The target was a putative nickel-responsive regulator from Archaea, possibly one domain of it: MIYWLTTWGVGQNMTIVSMSVTDELLSRFDQISEARGFRSRSDALREAMRSYLDEAEWQNAQGENQIVITMIYDEIGPRGELSVLQHRYEEIQMMLHLHLEKGQCMEVFIARGPNHRLREILGKIRKVKGVRSLRFISTSTPAH

The starting design was a 75-residue minibinder: GKTIKIKISKNNPKKDKDDDYYDPYKYMAEIEIIDDDDDDDDDKKRIRARGFTRSDDKEEFKAQVKKLVKVLFLQ

Computed backbone of the complex, before any changes:
Amino acid sequence: MIYWLTTWGVGQNMTIVSMSVTDELLSRFDQISEARGFRSRSDALREAMRSYLDEAEWQNAQGENQIVITMIYDEIGPRGELSVLQHRYEEIQMMLHLHLEKGQCMEVFIARGPNHRLREILGKIRKVKGVRSLRFISTSTPAH
Amino acid sequence: GKTIKIKISKNNPKKDKDDDYYDPYKYMAEIEIIDDDDDDDDDKKRIRARGFTRSDDKEEFKAQVKKLVKVLFLQ
């Protein structure tokens, strides 16, 4: 007879978190959140937390993955170093290079291999002078 | 117009032992998208986009080439 009450009591745990943020940071966060279609600040913040955790889990993950790396740079200088990386790492299976407006270039690497090798590639790219923007995403869905 | 140049290489890694810097993948493609303008552009055609892909699997390679050409051409 009390079995139902025990099962009910194992439900959700909700925690209230308080933090101090500058008015500028919060205003910018709310503006972007509304533009992205979030219905509340709490929904946007939960999504930001999930994204942060997903990135951290990838950084520590074992096994193999496939990632897409995007890079933007203003001049041809970084291209020589990026070409060396492309040839050095067999994990880089695909590359595309696009000329954008105003002399900018976008370069995309698609790499597949052991996660420690992919992290090494990202670390090397972060050290290349002249790369203004570096983003990556995992195209493998981890099991949850 | 646009011109699409596709260079496809088929390697035999076990048969190329005399080459110190051979590609370890069996299939490789290099793709260039060139703006081929008939106006005053006399000496050099402009490369608008470049791409490259490689794989050991023929069916994966063909799919990669098709996707890469489509992406490069649409940009």

The site centred on a target strand running from Gln93 to Glu101, flanked by a loop (Tyr89, Glu90, Ile92) and by helical residues (Arg79, Gln86, His87). The binder's third strand lay alongside it, with Arg48, Arg50 and Phe52 making backbone hydrogen bonds to the target's His99, His97 and Met95. The binder's helix covered the target's Met94, Leu96 and Leu98. None of these binders was made or tested; all structures and binding effects are predictions. Every mutation below was in the binder, and each trial was built on and compared with the best design so far.

In trial 1, with Arg50 to Ser, predicted binding improved greatly. This strand arginine had rested against the target's Arg79, one positive charge beside another. Serine kept the backbone bond to His97 and probably relieved that repulsion. The binder's Pro24 and Tyr25 also settled against the target's His87 and Gln86, with Tyr25 leaving Glu90. Ser50 was carried forward.

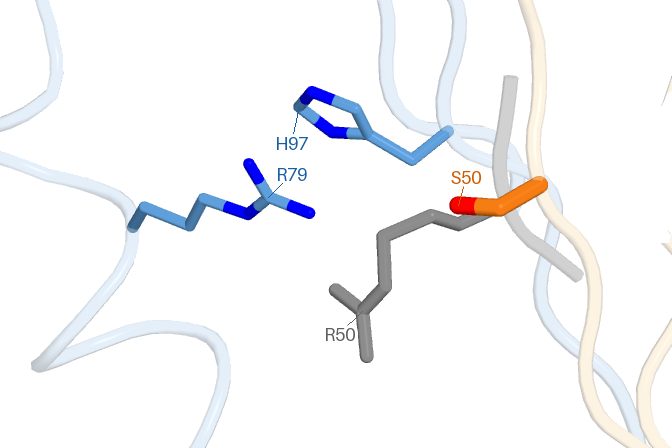
Arg50 to Ser, with the old side chain in gray, the new one in orange, and the target's Arg79 and His97 in blue. Here and below, any dashes link polar atoms that lie close in one sampled model; only those that persist from model to model count as bonds in the text.

Trial 2 combined Arg48 to Leu, Arg54 to His, Val65 to Trp and Leu72 to Met. The computed result was much weaker binding, with no reliable placement on the target. Arg54, in a loop, had hydrogen-bonded to the backbone of the target's Gln86, His87 and Ile92. Histidine may have been too short to substitute, but four changes left the cause open.

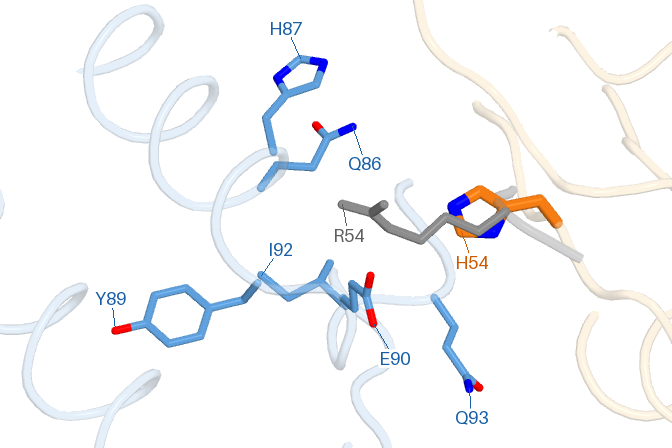
Arg54 to His, with the target's Gln86, His87 and Ile92.

Per the model, binding after Ile33 to Leu, Ser50 to Ile and Val71 to Glu (trial 3) fell sharply, and no dependable complex emerged. Positions 33 and 71 had made no consistent target contact, and Ser50 had used only its backbone, so the contacts offered no explanation.

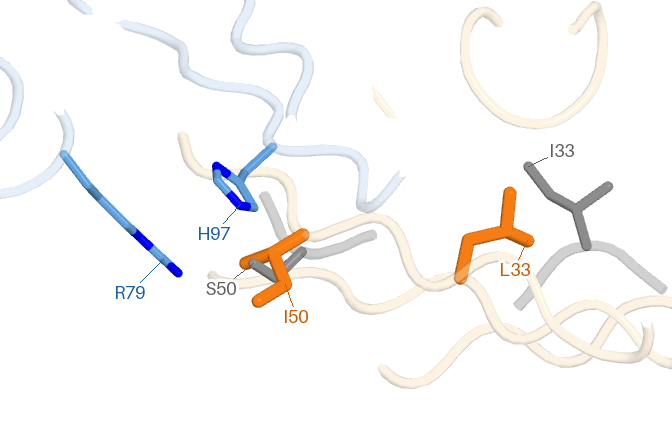
Ser50 to Ile and Ile33 to Leu, with the target's Arg79 and His97.

With trial 4's Phe52 to Trp, Phe61 to Leu, Leu72 to Phe and Phe73 to His, predicted binding suffered. Tryptophan spread beyond the target's Met95 to Gln86 and neighbouring residues. However, the binder shifted, and helix positions 61 and 73 let go of the target's Met94 and Leu98. Those hydrophobic losses may have outweighed the gain.

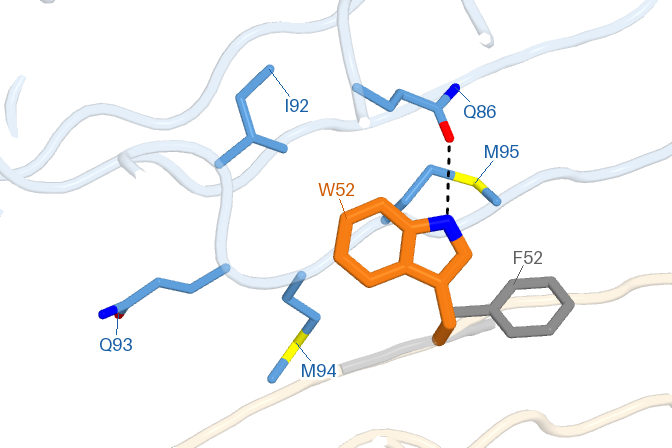
Phe52 to Trp, with the target's Gln86, Gln93 and Met95.

Computed for Lys45 to Arg, Arg48 to Val and Ala49 to Gln in trial 5: far weaker binding, with the binder's position uncertain. Ala49 had sat against the target's Leu98, where a longer, polar glutamine might fit poorly, though the other mutations could also have contributed.

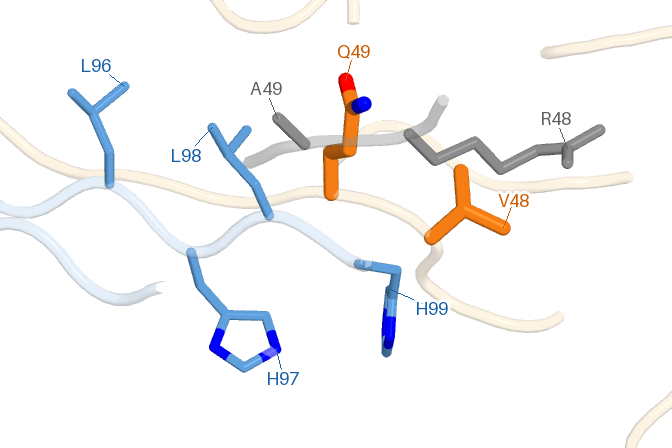
Ala49 to Gln and Arg48 to Val, with the target's Leu98 and His99.

Trial 6 made Lys14 to Gly, Asp23 to Ser, Ala49 to Gly and Ser50 to Arg, and modelled binding dropped steeply. The first two lay off the interface, and Gly49 only grazed the target's Leu98. The binder moved, pulling Phe61 off the target's Met94. Restoring Arg50 was a plausible cause given trial 1, although it made no contact with the target's Arg79 this time.

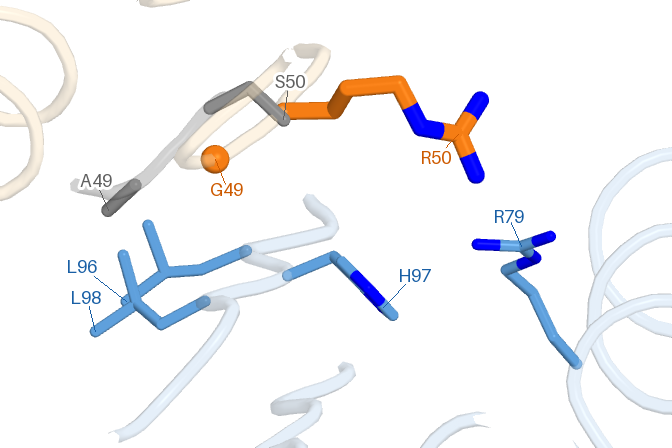
Ser50 to Arg and Ala49 to Gly, with the target's Arg79, His97 and Leu98.

In trial 7, with Lys45 to Asn, Ala49 to Tyr and Arg54 to Tyr, predicted binding suffered badly, and the binder could not be placed with confidence. A ring at 49 may have crowded the target's Leu98, and tyrosine cannot donate arginine's several hydrogen bonds.

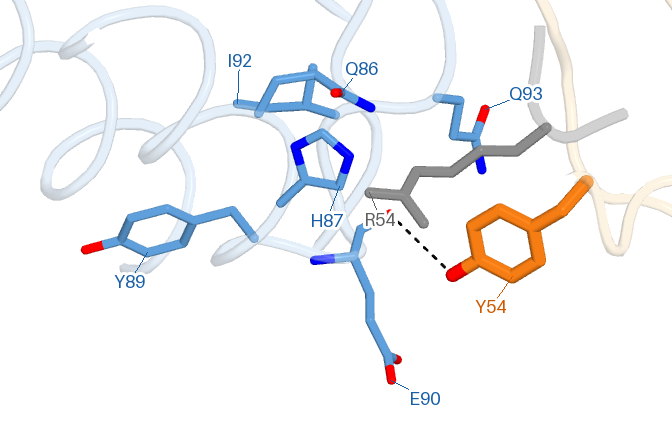
Arg54 to Tyr, with the target's Gln86, His87 and Ile92.

Trial 8 isolated Arg48 to Leu, and the calculation gave weaker binding. The backbone bond to the target's His99 disappeared, and the binder's Pro24 and Tyr25 slid from the target's His87 and Gln86 toward Glu90. Since Arg48 had bonded through its backbone, the contacts did not reveal why its side chain mattered.

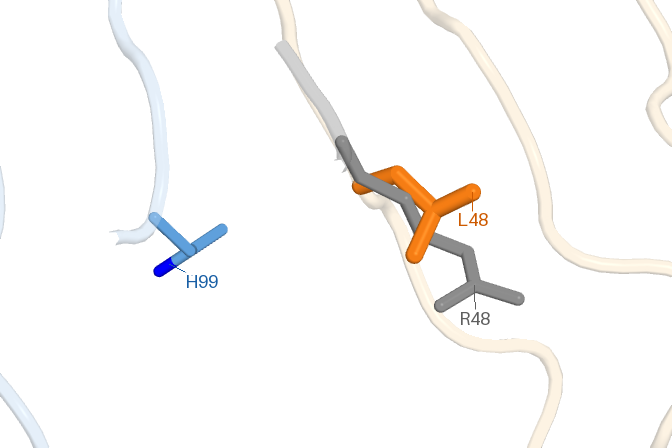
Arg48 to Leu, with the target's His99.

According to the model, binding after Ala49 to Phe, Phe52 to Tyr, Arg54 to Glu and Leu68 to His (trial 9) declined heavily. All four new residues touched the target, but the binder was displaced. Glu54 reached only His87, the strand pairing at the target's His99 broke, and the binder's Phe61 and Gln64 left Met94. The new contacts apparently could not replace the old ones.

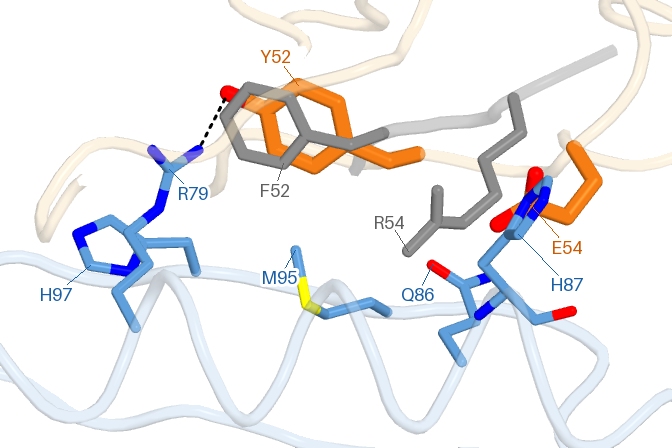
Arg54 to Glu and Phe52 to Tyr, with the old binder laid onto the new pose, beside the target's Arg79, Gln86 and His87.

As for trial 10's Ala49 to Arg, Phe52 to Trp, Arg54 to Asn and Leu68 to Phe, predicted binding worsened greatly, leaving no trustworthy arrangement to inspect. Three larger side chains replaced ones touching the target's Leu98, Met95 and Leu96, while position 54 was shortened. Crowding or lost hydrogen bonds could have been responsible.

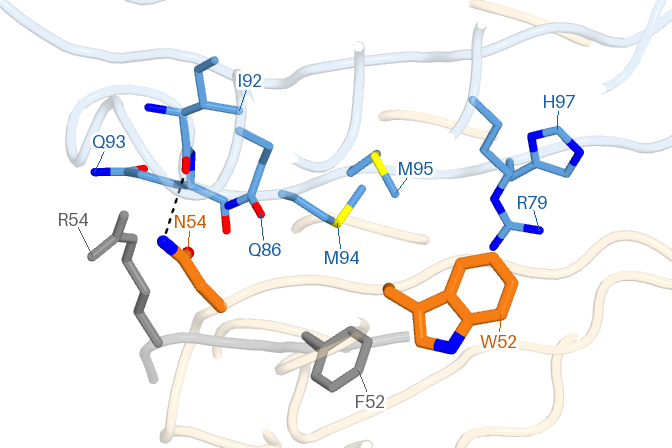
Arg54 to Asn and Phe52 to Trp, with the target's Gln86, Ile92 and Met95.

Computed for Lys45 to Arg, Ala49 to Gly and Gln64 to Leu in trial 11: tighter binding. Lys45, in a loop, had only brushed the target's Glu101, whereas arginine formed a salt bridge with it. Leu64 offered the target's Met94 a nonpolar partner. Gly49 gave up its packing against the target's Leu98, but the binder's Ile47 took that up. All three were carried forward, their separate shares unknown.

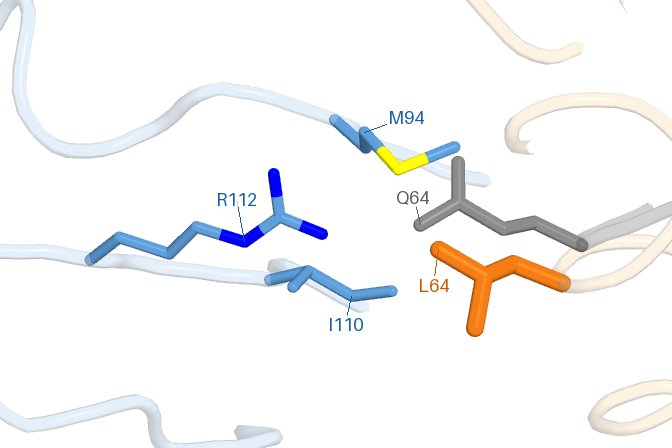
Gln64 to Leu, with the target's Met94, Ile110 and Arg112.

Per the model, binding after Phe52 to Met (trial 12) stayed about level. Methionine preserved both the backbone bond and the side-chain contact with the target's Met95, suggesting that an aromatic ring was not required. Phe52 was retained.

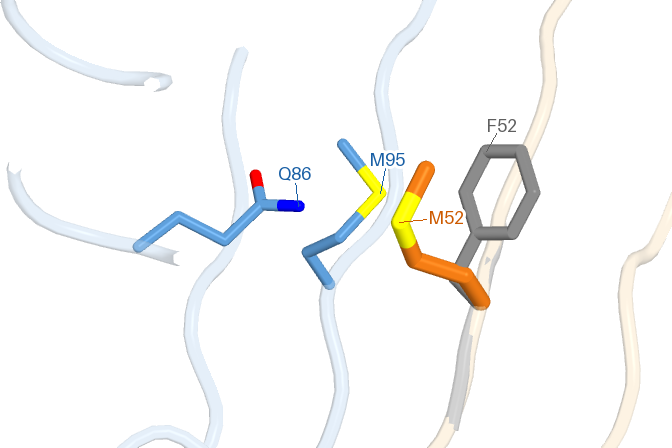
Phe52 to Met, with the target's Gln86 and Met95.

In trial 13, with Tyr22 to Phe, Ser50 to Asp and Phe61 to Leu, predicted binding deteriorated sharply. Asp50 kept the backbone bond to the target's His97 but gained no salt bridge with Arg79. The binder shifted, and Phe22 lost a faint contact with the target's His87. As in trial 4, Leu61 failed to hold the target's Met94, a possible contributor.

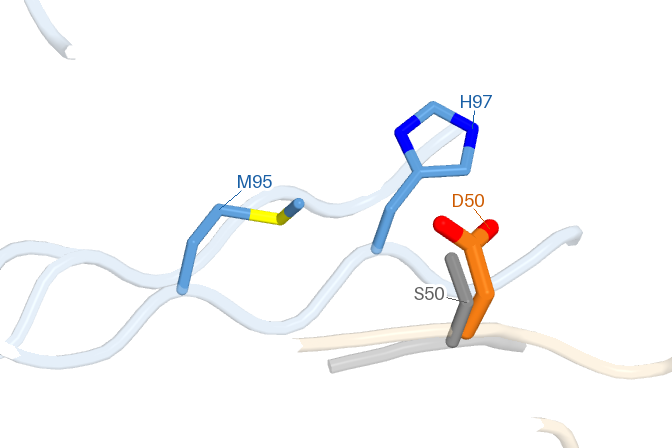
Ser50 to Asp, with the target's Met95 and His97.

Trial 14 applied Arg48 to Leu to the updated design, and computed binding was much weaker. The backbone bond to the target's His99 survived, so its loss could not be the general explanation. The binder's Pro24 and Tyr25 again drifted from the target's His87 toward Glu90.

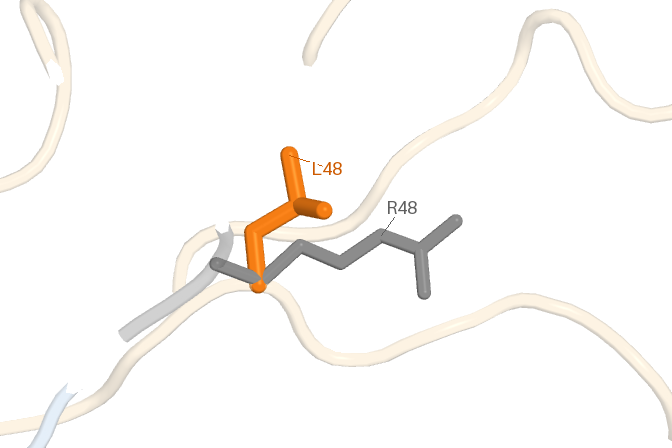
Arg48 to Leu, with no target residue near enough to be drawn.

In the model, binding after Ser50 to Ile, Gly51 to Ala, Val65 to Thr and Phe73 to Leu (trial 15) rose. Ala51 added a methyl group against the target's Leu96, and Ile50 kept the bond to His97. Both residues also suit a strand better than their predecessors. Thr65 hardly touched the target, while Leu73 held Leu98 but released Leu100. A salt bridge between the binder's Glu60 and the target's Arg112 was lost too. No mutation could be credited alone, and all four were carried forward. Ile50 was evidently tolerable here, despite trial 3.

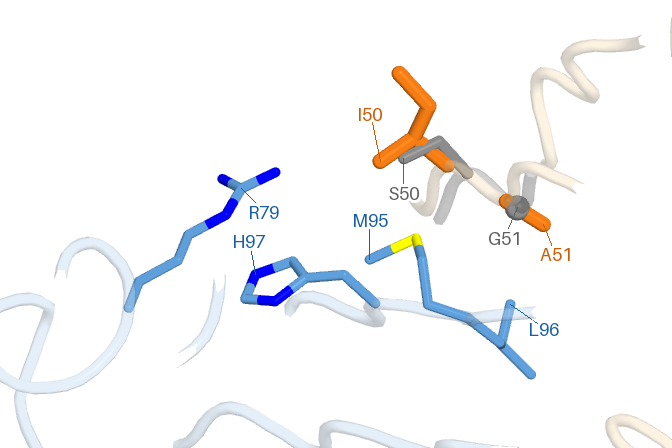
Ser50 to Ile and Gly51 to Ala, with the target's Arg79, Leu96 and His97.

With Arg48 to Leu in trial 16, predicted binding suffered severely. The bond to the target's His99 held, but the binder shifted, lifting Ile47 off the target's Leu98 and Phe61 off Met94. Arginine seemed to help position the binder, by a means the contacts did not show.

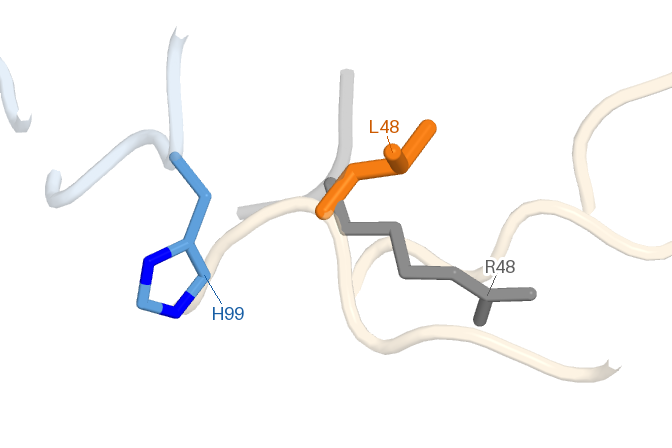
Arg48 to Leu, with the target's His99.

Computed for Ile31 to Val, Arg54 to Phe and Leu73 to Phe in trial 17: far weaker binding. Position 31 remained marginal, and Phe73 regained the target's Leu100. Phe54 kept the backbone pairing with the target's Gln93, but its ring could not hydrogen-bond to Gln86, His87 or Ile92. That loss was the likeliest cause.

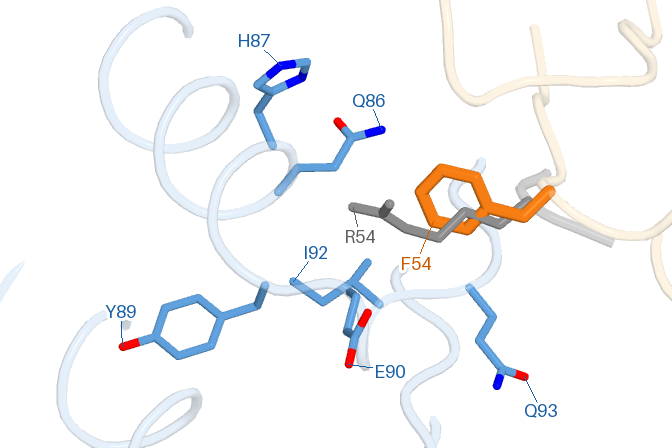
Arg54 to Phe, with the target's Gln86, His87, Ile92 and Gln93.

The best design overall came from trial 15, with a confidently modelled interface and predicted binding far better than the start: GKTIKIKISKNNPKKDKDDDYYDPYKYMAEIEIIDDDDDDDDDKRRIRGIAFTRSDDKEEFKALTKKLVKVLLLQ

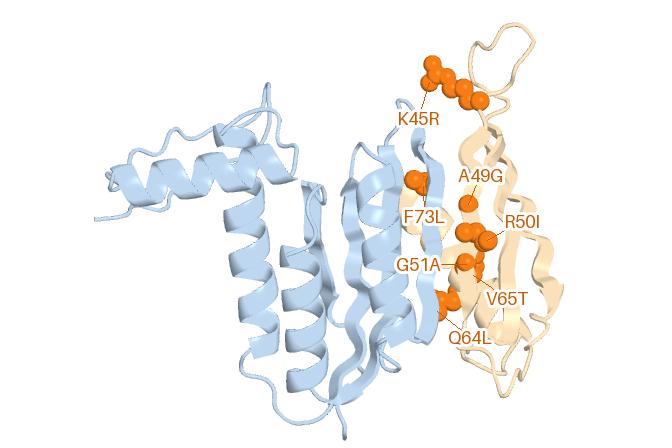
The final complex, with the target in pale blue, the binder in pale orange, and side chains differing from the start as orange spheres.

The predictions favored a binder strand pairing through positions 48, 50, 52 and 54 with the target's His99, His97, Met95 and Gln93. They favored arginine at 48, and an uncharged serine or isoleucine at 50, near the target's Arg79. Small residues suited 49 and 51, and phenylalanine or methionine suited 52. Arg54 appeared to anchor the strand's end by donating hydrogen bonds to the target's backbone; every design replacing it fared much worse in prediction, though always alongside other mutations.

Around that strand, the predictions favored nonpolar cover from the binder's Phe61 and Leu64 on the target's Met94, Ala51 and Leu68 on Leu96, Ile47 and Leu73 on Leu98, and Leu72 on Met106. At the edges, the binder's Arg45 paired with the target's Glu101, and Pro24 and Tyr25 rested on His87. They weighed against leucine at 48 and arginine at 50 and, less certainly, against bulk at 49, leucine at 61, and changes that slid the binder toward the target's Glu90.